# Mutating a minibinder against Porphyromonas TsaE

A phenylalanine juts from a loop of TsaE, the tRNA threonylcarbamoyladenosine biosynthesis protein of Porphyromonas. The site around it includes a strand edge and a helical patch of acidic and hydrophobic side chains.

Target sequence: MRLTLQSLADLPRIAQEVHTRLADYPVIALQGDLGAGKTTLVHQLCRLDGASEEEVVNSPTFAIVNVYTTQSDDTIYHIDCYRLENLADADQIGLAEYIRSGARCYIEWPDVIAPLLPEDTAVIHIEAQPDGSRLLTLLTE

Starting 83-residue binder: QPARLPLLPNEVEILVRPPRRDDPSRLRVVNVDLSDPGRSIEERIEEIAREARVSVSAFSDEQLATLRRSLRGHRNIYLFDLP

Backbone model:
């Protein structure tokens, strides 16, 4: 499935569509180049999952893991693997436990930890277009 | 090492990767309980450096600013690659 984010003004609408279509996928991997908008989309999705605005605004932008708690005491993990060098780093951090917890997990830069991903992981691919828009491709196989 | 436990409330985990010059890079893990009011941010930075077996001066000014933000509270795991 493909969605076009024409500008940042469309982000609330597009994020709601993504959130609705991926509601049954606890683990969601995000692919795309640096600056494609992965973190911005993840923050919107976390808010839609019930993370407070204060938690999202106060989260460190370069953390490997940010942990959000909803009002219903559900946990959301935002994992950014950009700075991991190898799977051994992920093992030392214990990323497998977060990914397999049953909590919603948004994972940026998933390739280095591909062996840890569940078979039914949903993928969001974000591609910047020459006109400045973003093409989002949702893969749910 | 045994299965890792989830972060506790008010806990941050600071990962330090020393320069690769002498040894293969391996993460040095420091867990910090932010609920303890007996320590200043600067005391925590010195303790993190000691536990990670690095000098505070090995962190850049930008990294120290980031470390201070991480230590002000929000459950996170943060990695510092030392130059």
């Amino acid at each position: 499935m493909r969605l076009t984010l024409q500008s940042l003004a469309d982000l609330p609408r597009i994020a709601q569509e993504v959130h609705t279509r991926l509601a049954d996928y606890p683990v969601i991997a995000l692919q795309g180049d640096l600056g494609a908008g992965k973190t911005t989309l993840v923050h919107q999705l976390c808010r839609l999952d019930g993370a407070s605005e204060e938690e999202v605004v106060n989260s460190p932008t370069f953390a490997i893991v940010n942990v959000y708690t909803t009002q219903s005491d559900d946990t959301i993990y935002h994992i950014d693997c950009y700075r991991l060098e190898n799977l051994a780093d992920a093992d030392q951090i214990g990323l497998a436990e977060y990914i397999r917890s049953g909590a919603r997990c948004y994972i940026e830069w998933p390739d280095v930890i591909a062996p840890l991903l569940p078979e039914d992981t949903a993928v969001i691919h974000i591609e910047a277009q020459p006109d400045g828009s973003r093409l989002l491709t949702l893969l749910t196989e | 090492q045994p299965a890792r436990l989830p972060l506790l409330p008010n806990e941050v985990e600071i990962l330090v990767r020393p320069p690769r010059r002498d040894d293969p890079s391996r993460l040095r893990v420091v867990n910090v309980d932010l609920s303890d009011p007996g320590r200043s941010i600067e005391e925590r930075i010195e303790e993190i450096a000691r536990e990670a077996r690095v000098s505070v001066s090995a962190f850049s000014d930008e990294q120290l600013a980031t470390l201070r933000r991480s230590l002000r509270g929000h459950r996170n795991i943060y990695l510092f690659d030392l130059p």

Every structure and outcome here comes from computation, with no affinity measured. Each mutant alters the binder and is compared with the reference, the best design so far.

## 1. Arg75Leu

Binder loop residue Arg75 lies against the target's Val67, and their backbones hydrogen-bond. With leucine here, the mutant is expected to be a far weaker binder. No reliable complex emerges. Leucine could make the same backbone bond, so its branched, hydrophobic side chain may be what suits this loop poorly.

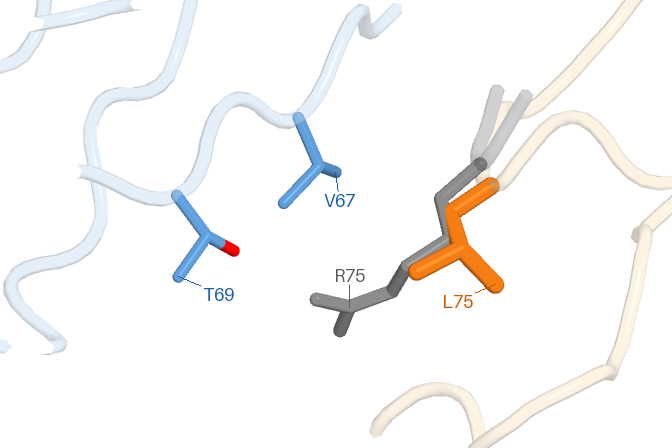
Arg75Leu beside target Val67 and Thr69, with the old side chain gray, the new one orange and target residues blue. The close-ups each come from a single predicted structure, whose polar contacts are dashed; some don't hold up in repeat predictions, and the text doesn't count them.

## 2. Arg75Gln

Glutamine now replaces the same arginine beside the target's Val67. Predicted binding is essentially unchanged, so the reference stays. Gln75 preserves both the backbone bond and the packing, suggesting that a flexible polar side chain suffices without a positive charge.

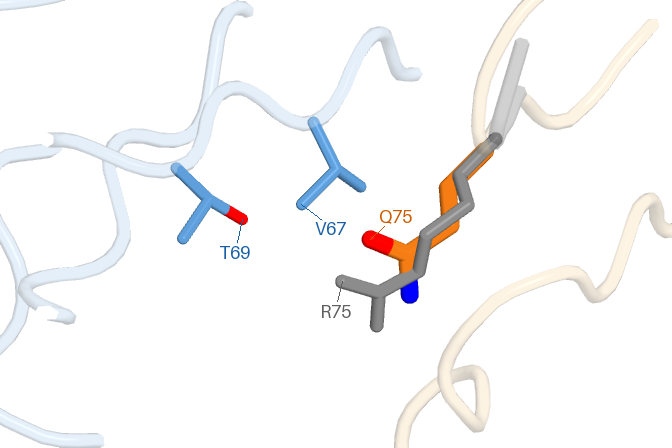
Arg75Gln with target Val67 and Thr69.

## 3. Pro6Phe, Leu7Asp and Leu27Ser

All these mutations fall in loops. Pro6 grazes the target's Tyr98, and Leu7 brushes Val67 and Tyr98. Leu27 rests against the target's Asp89, Gln92 and Ile93, with a backbone hydrogen bond to Gln92.

A far weaker binder is expected, and its placement is uncertain. Losing Leu27's hydrophobic bulk is a plausible cause, but the other mutations could contribute.

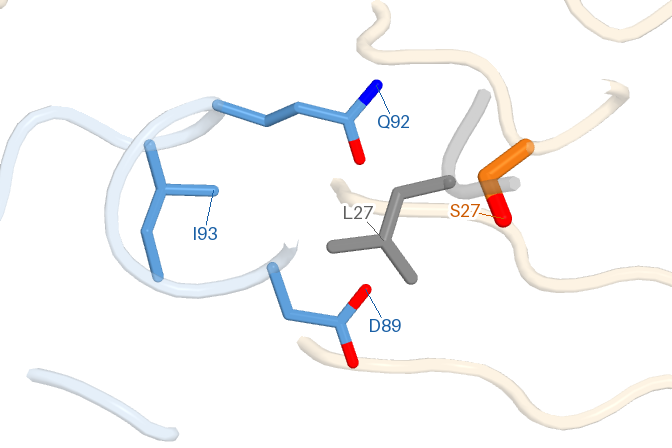
Leu27Ser with target Asp89, Gln92 and Ile93.

## 4. Leu15Val

Leu15, in the binder's first strand, touches the target's Ile93. The valine mutant is expected to be a stronger binder and becomes the reference.

Val15 still reaches Ile93. Elsewhere, binder Thr66 meets the target's Phe62, and binder Asn76 leaves Pro60 to hydrogen-bond with Asn66 and the Val67 backbone, while Arg75 loses its backbone bond. A shorter, strand-favoring side chain may let the binder settle differently.

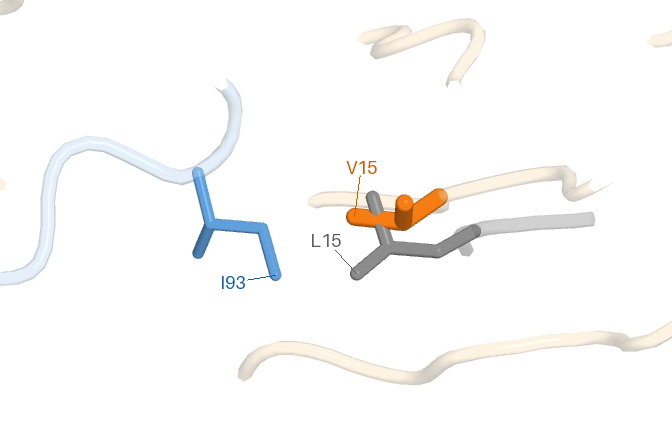
Leu15Val next to target Ile93.

## 5. Asn31Arg

Asn31, in the second strand, has no lasting contact with TsaE. Arginine leaves the expected binding about level and is not kept. It finds no partner either, which probably explains the indifference, although binder Arg4 gains a hydrogen bond to the target's Gln92 backbone.

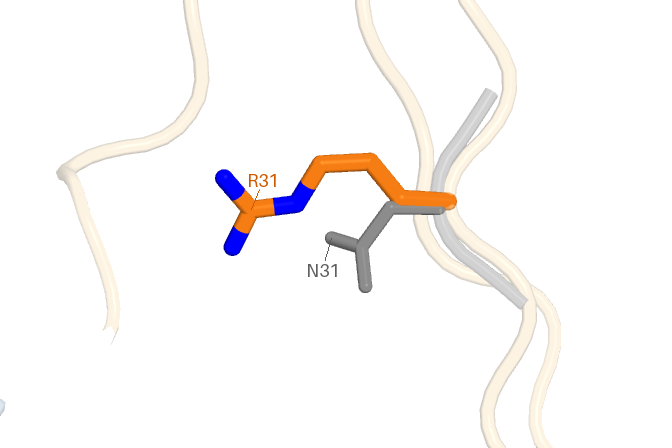
Asn31Arg, with no target residue near enough to draw.

## 6. Arg17Lys and Ile77Phe

Arg17, in the first strand, forms salt bridges with the target's Glu85 and Asp89 and hydrogen-bonds to its Arg83 backbone. Ile77, in the third strand, pairs backbones with the target's Ile64 and Val65 and nestles among these, Ile93 and Tyr98.

Together the mutations are expected to make a much weaker binder, with no dependable docking. Lysine may not reproduce arginine's hydrogen-bond network, or phenylalanine may crowd the hydrophobic patch; this mutant cannot distinguish the two.

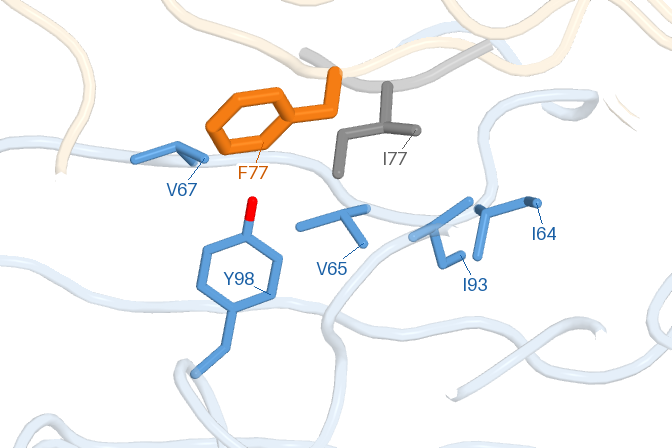
Ile77Phe among target Ile64, Val65, Val67, Ile93 and Tyr98.

## 7. Ile77Val

Valine trims one methyl group from Ile77, which reaches from the target's strand edge to Ile93 and Tyr98. A stronger binder is expected, and the mutation joins Val15 in the reference.

Val77 retains the pairing and packing with Ile64 and Val65 but no longer reaches Ile93 or Tyr98. Space may be tight here, so that a smaller side chain lets the strands sit together more comfortably.

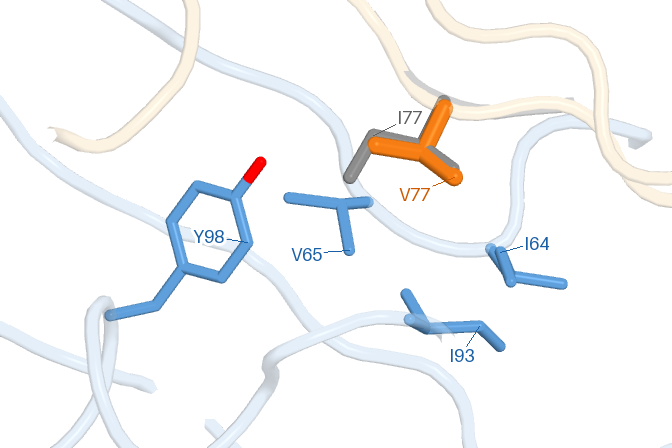
Ile77Val with target Ile64, Val65, Ile93 and Tyr98.

## 8. Ala3Pro

In the current reference, Ala3 in the N-terminal loop makes no persistent target contact. The proline mutant is expected to bind about equally well and is set aside. Pro3 also stays clear of TsaE, so any stiffening seems to matter little here.

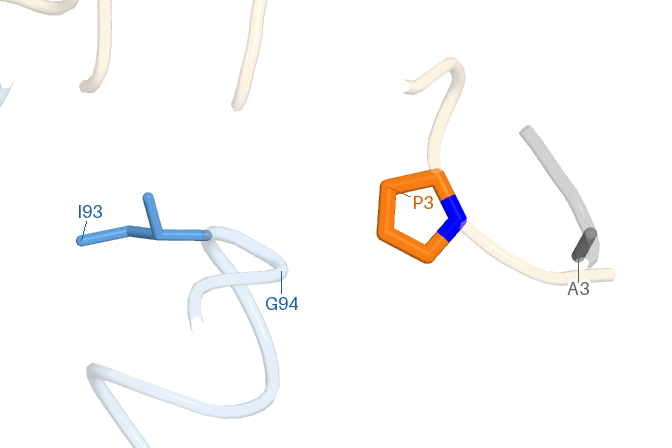
Ala3Pro near target Ile93 and Gly94, with the old binder laid onto the new pose.

## 9. Leu27Asn

Asparagine replaces the loop leucine that covers the target's Asp89, Gln92 and Ile93. This mutant is expected to be a far weaker binder.

Asn27 hydrogen-bonds to Asp89 and Gln92 but loses Ile93, while binder Arg4 moves against Ile93 and Gly94. Polar bonds, which compete with water, apparently cannot replace leucine's hydrophobic cover. That also fits the earlier mutant containing Ser27.

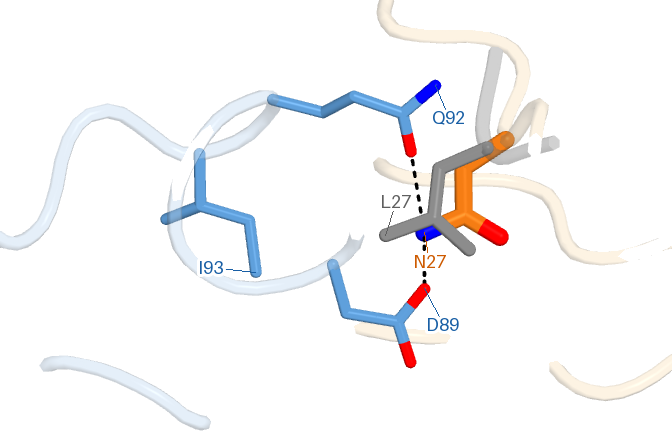
Leu27Asn beside target Asp89, Gln92 and Ile93.

## 10. Thr66Tyr and Phe80Gln

Thr66, in the binder's second helix, leans on the target's Phe62, while Phe80, in the third strand, just skims its Arg83. The prediction is a much weaker binder without a trustworthy bound position. Tyrosine might crowd Phe62, or losing Phe80 might destabilize the binder's fold, but neither is tested alone.

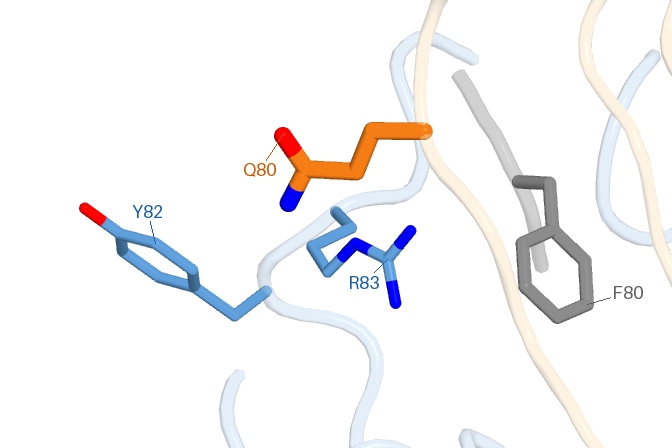
Phe80Gln near target Tyr82 and Arg83, with the mutant laid onto the earlier design's pose.

## 11. Leu79Tyr

Leu79, in the third strand, sits against the target's Ile64 and Arg83 and hydrogen-bonds to Arg83 through its backbone. Tyrosine is expected to give a weaker binder.

Tyr79 touches the same residues but loses that bond. Binder Arg17 and Asp81 lose their hydrogen bond and salt bridge to Arg83, respectively, and Asp81 ends up near the target's like-charged Glu85. The larger ring probably disturbs this polar network.

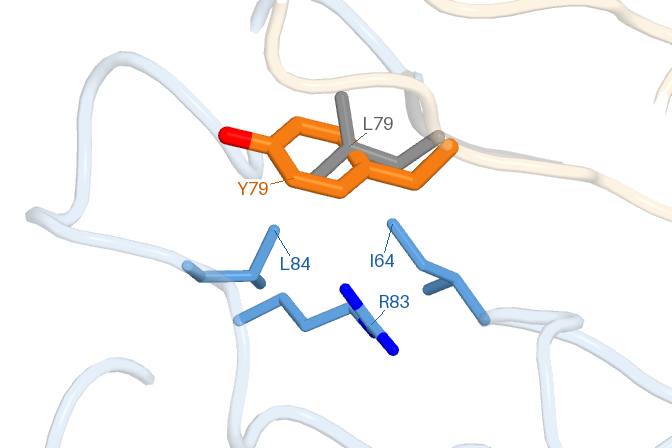
Leu79Tyr with target Ile64, Arg83 and Leu84.

## 12. Asn76Leu and Tyr78Phe

Both positions lie in the third strand. Asn76 hydrogen-bonds to the target's Asn66 and Val67 backbone, and Tyr78 lies against its Pro60, Phe62 and Ala63. The pair is expected to be a far weaker binder than the reference.

Leu76 touches Pro60 instead of making those bonds, while Phe78 keeps the ring contacts. Arg75 regains its backbone bond, but Asp81 loses the target's Arg83 and nears Glu85. Removing polar groups likely matters, though neither mutation can be singled out.

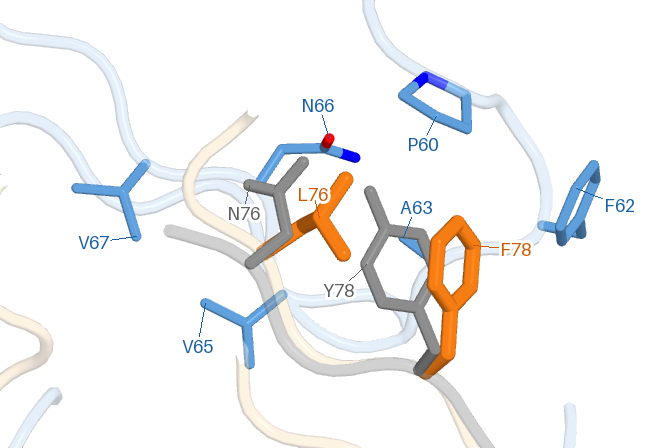
Asn76Leu and Tyr78Phe with target Pro60, Phe62, Ala63, Val65, Asn66 and Val67.

## 13. Arg17Glu

Glutamate reverses the charge of Arg17, the partner of the target's Glu85 and Asp89. A far weaker binder is expected, and no convincing complex forms. Repulsion probably replaces the salt bridges. Since the mutant containing Lys17 also fares badly, positive charge alone is not shown to be enough.

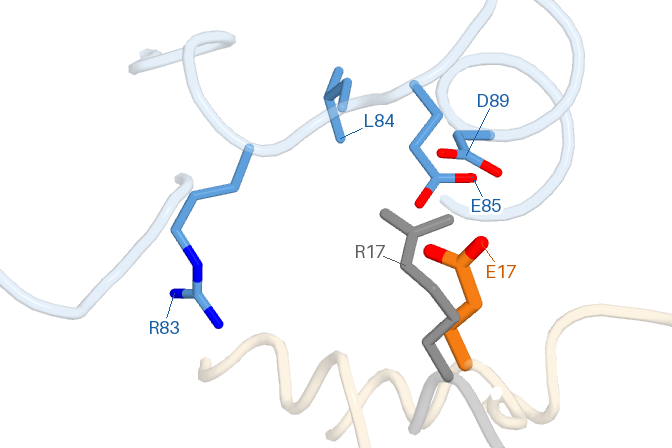
Arg17Glu near target Arg83, Leu84, Glu85 and Asp89, with the mutant laid onto the earlier design's pose.

## 14. Leu8Gly and Glu13Asp

Leu8, in the N-terminal loop, makes no regular target contact, and Glu13, in the first strand, only grazes the target's Ile93. This mutant is expected to be a stronger binder, and both mutations carry forward.

Gly8 stays free and Asp13 brushes the target's Tyr98. Binder Ala3 now meets Glu97, Arg4 meets Gly94, and Leu7's backbone hydrogen-bonds to Tyr98. The pair may help the loop lie along TsaE, but their separate roles are unknown.

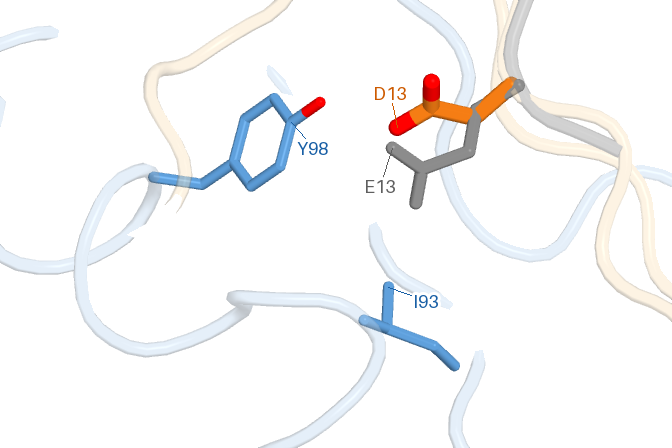
Glu13Asp with target Ile93 and Tyr98.

## 15. Ala3Pro, Asn31Arg and Ile41Val

Ala3 now touches the target's Glu97, whereas Asn31 and first-helix Ile41 have no sustained target contacts. The combination is expected to be a stronger binder and becomes the reference.

Pro3 keeps Glu97, Arg31 lightly touches Tyr98, and Val41 stays off the interface. Binder His74 gains the target's Ser59 and Tyr68, and Arg75 recovers its backbone bond to Val67. The binder's Arg4, Thr66 and Asn76 lose packing with Gly94, Phe62 and Asn66, respectively. Pro3 and Arg31 were neutral alone on earlier references, but that does not establish Val41 as the cause, and the contacts leave the gain unexplained.

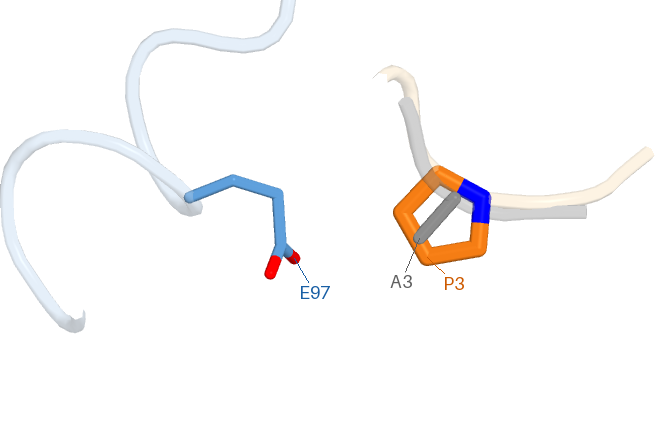
Ala3Pro beside target Glu97.

## 16. Arg26Lys

Loop residue Arg26 makes only glancing contact with the target's Gln92. Expected binding hardly changes with lysine, and the reference stands. Lys26 keeps the charge and the light contact, which may explain the tolerance, although binder Arg17 loses its bond to the target's Arg83 backbone.

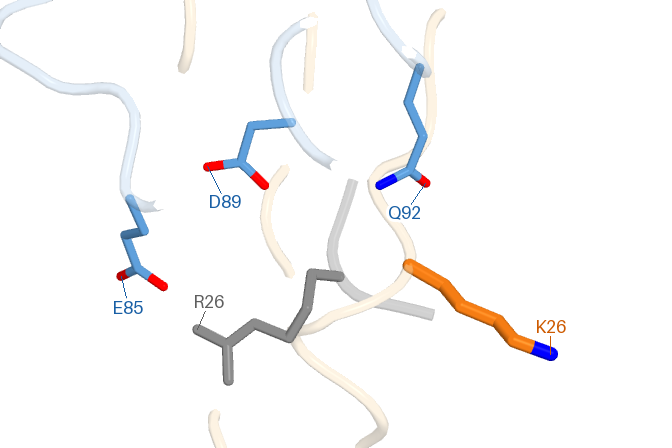
Arg26Lys near target Glu85, Asp89 and Gln92.

## The resulting design

Mutant 15 is the best overall, carrying Ala3Pro, Leu8Gly, Glu13Asp, Leu15Val, Asn31Arg, Ile41Val and Ile77Val. It has a confidently modelled interface and is expected to be a far stronger binder than the starting design.

Final sequence: QPPRLPLGPNEVDIVVRPPRRDDPSRLRVVRVDLSDPGRSVEERIEEIAREARVSVSAFSDEQLATLRRSLRGHRNVYLFDLP

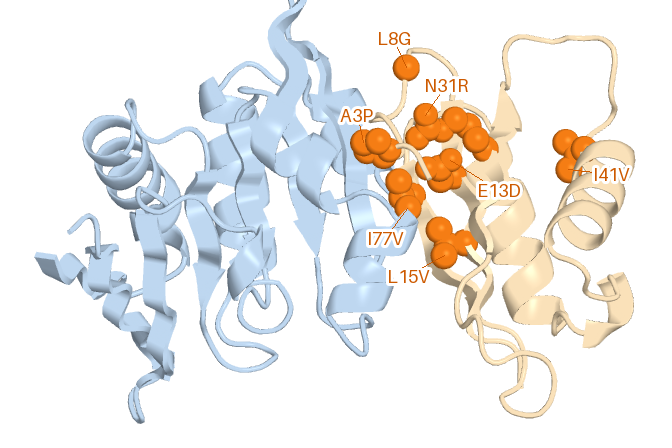
The final complex, with the target pale blue, the binder pale orange and side chains that differ from the start as orange spheres.

## What TsaE wants from a binder

The predictions favor a binder strand paired with the target's Ile64 to Val67 edge, with compact valine at 77 and leucine rather than tyrosine at 79. Binder position 75 accepts arginine or glutamine. Asn76 and Tyr78, beside the target's Pro60 to Ala63 loop, are best retained, although they were only tested together.

On the helical patch, the models prefer Val15 and Leu27 against the target's Ile93, with the binder's N-terminal loop lying along Glu97 and Tyr98. Binder Arg17 complements the target's Glu85 and Asp89, and binder Asp81 complements its Arg83.

The predictions disfavor an acid at binder position 17, a small polar residue at 27, leucine at 75 and a bulky ring at 79, and possibly at 77.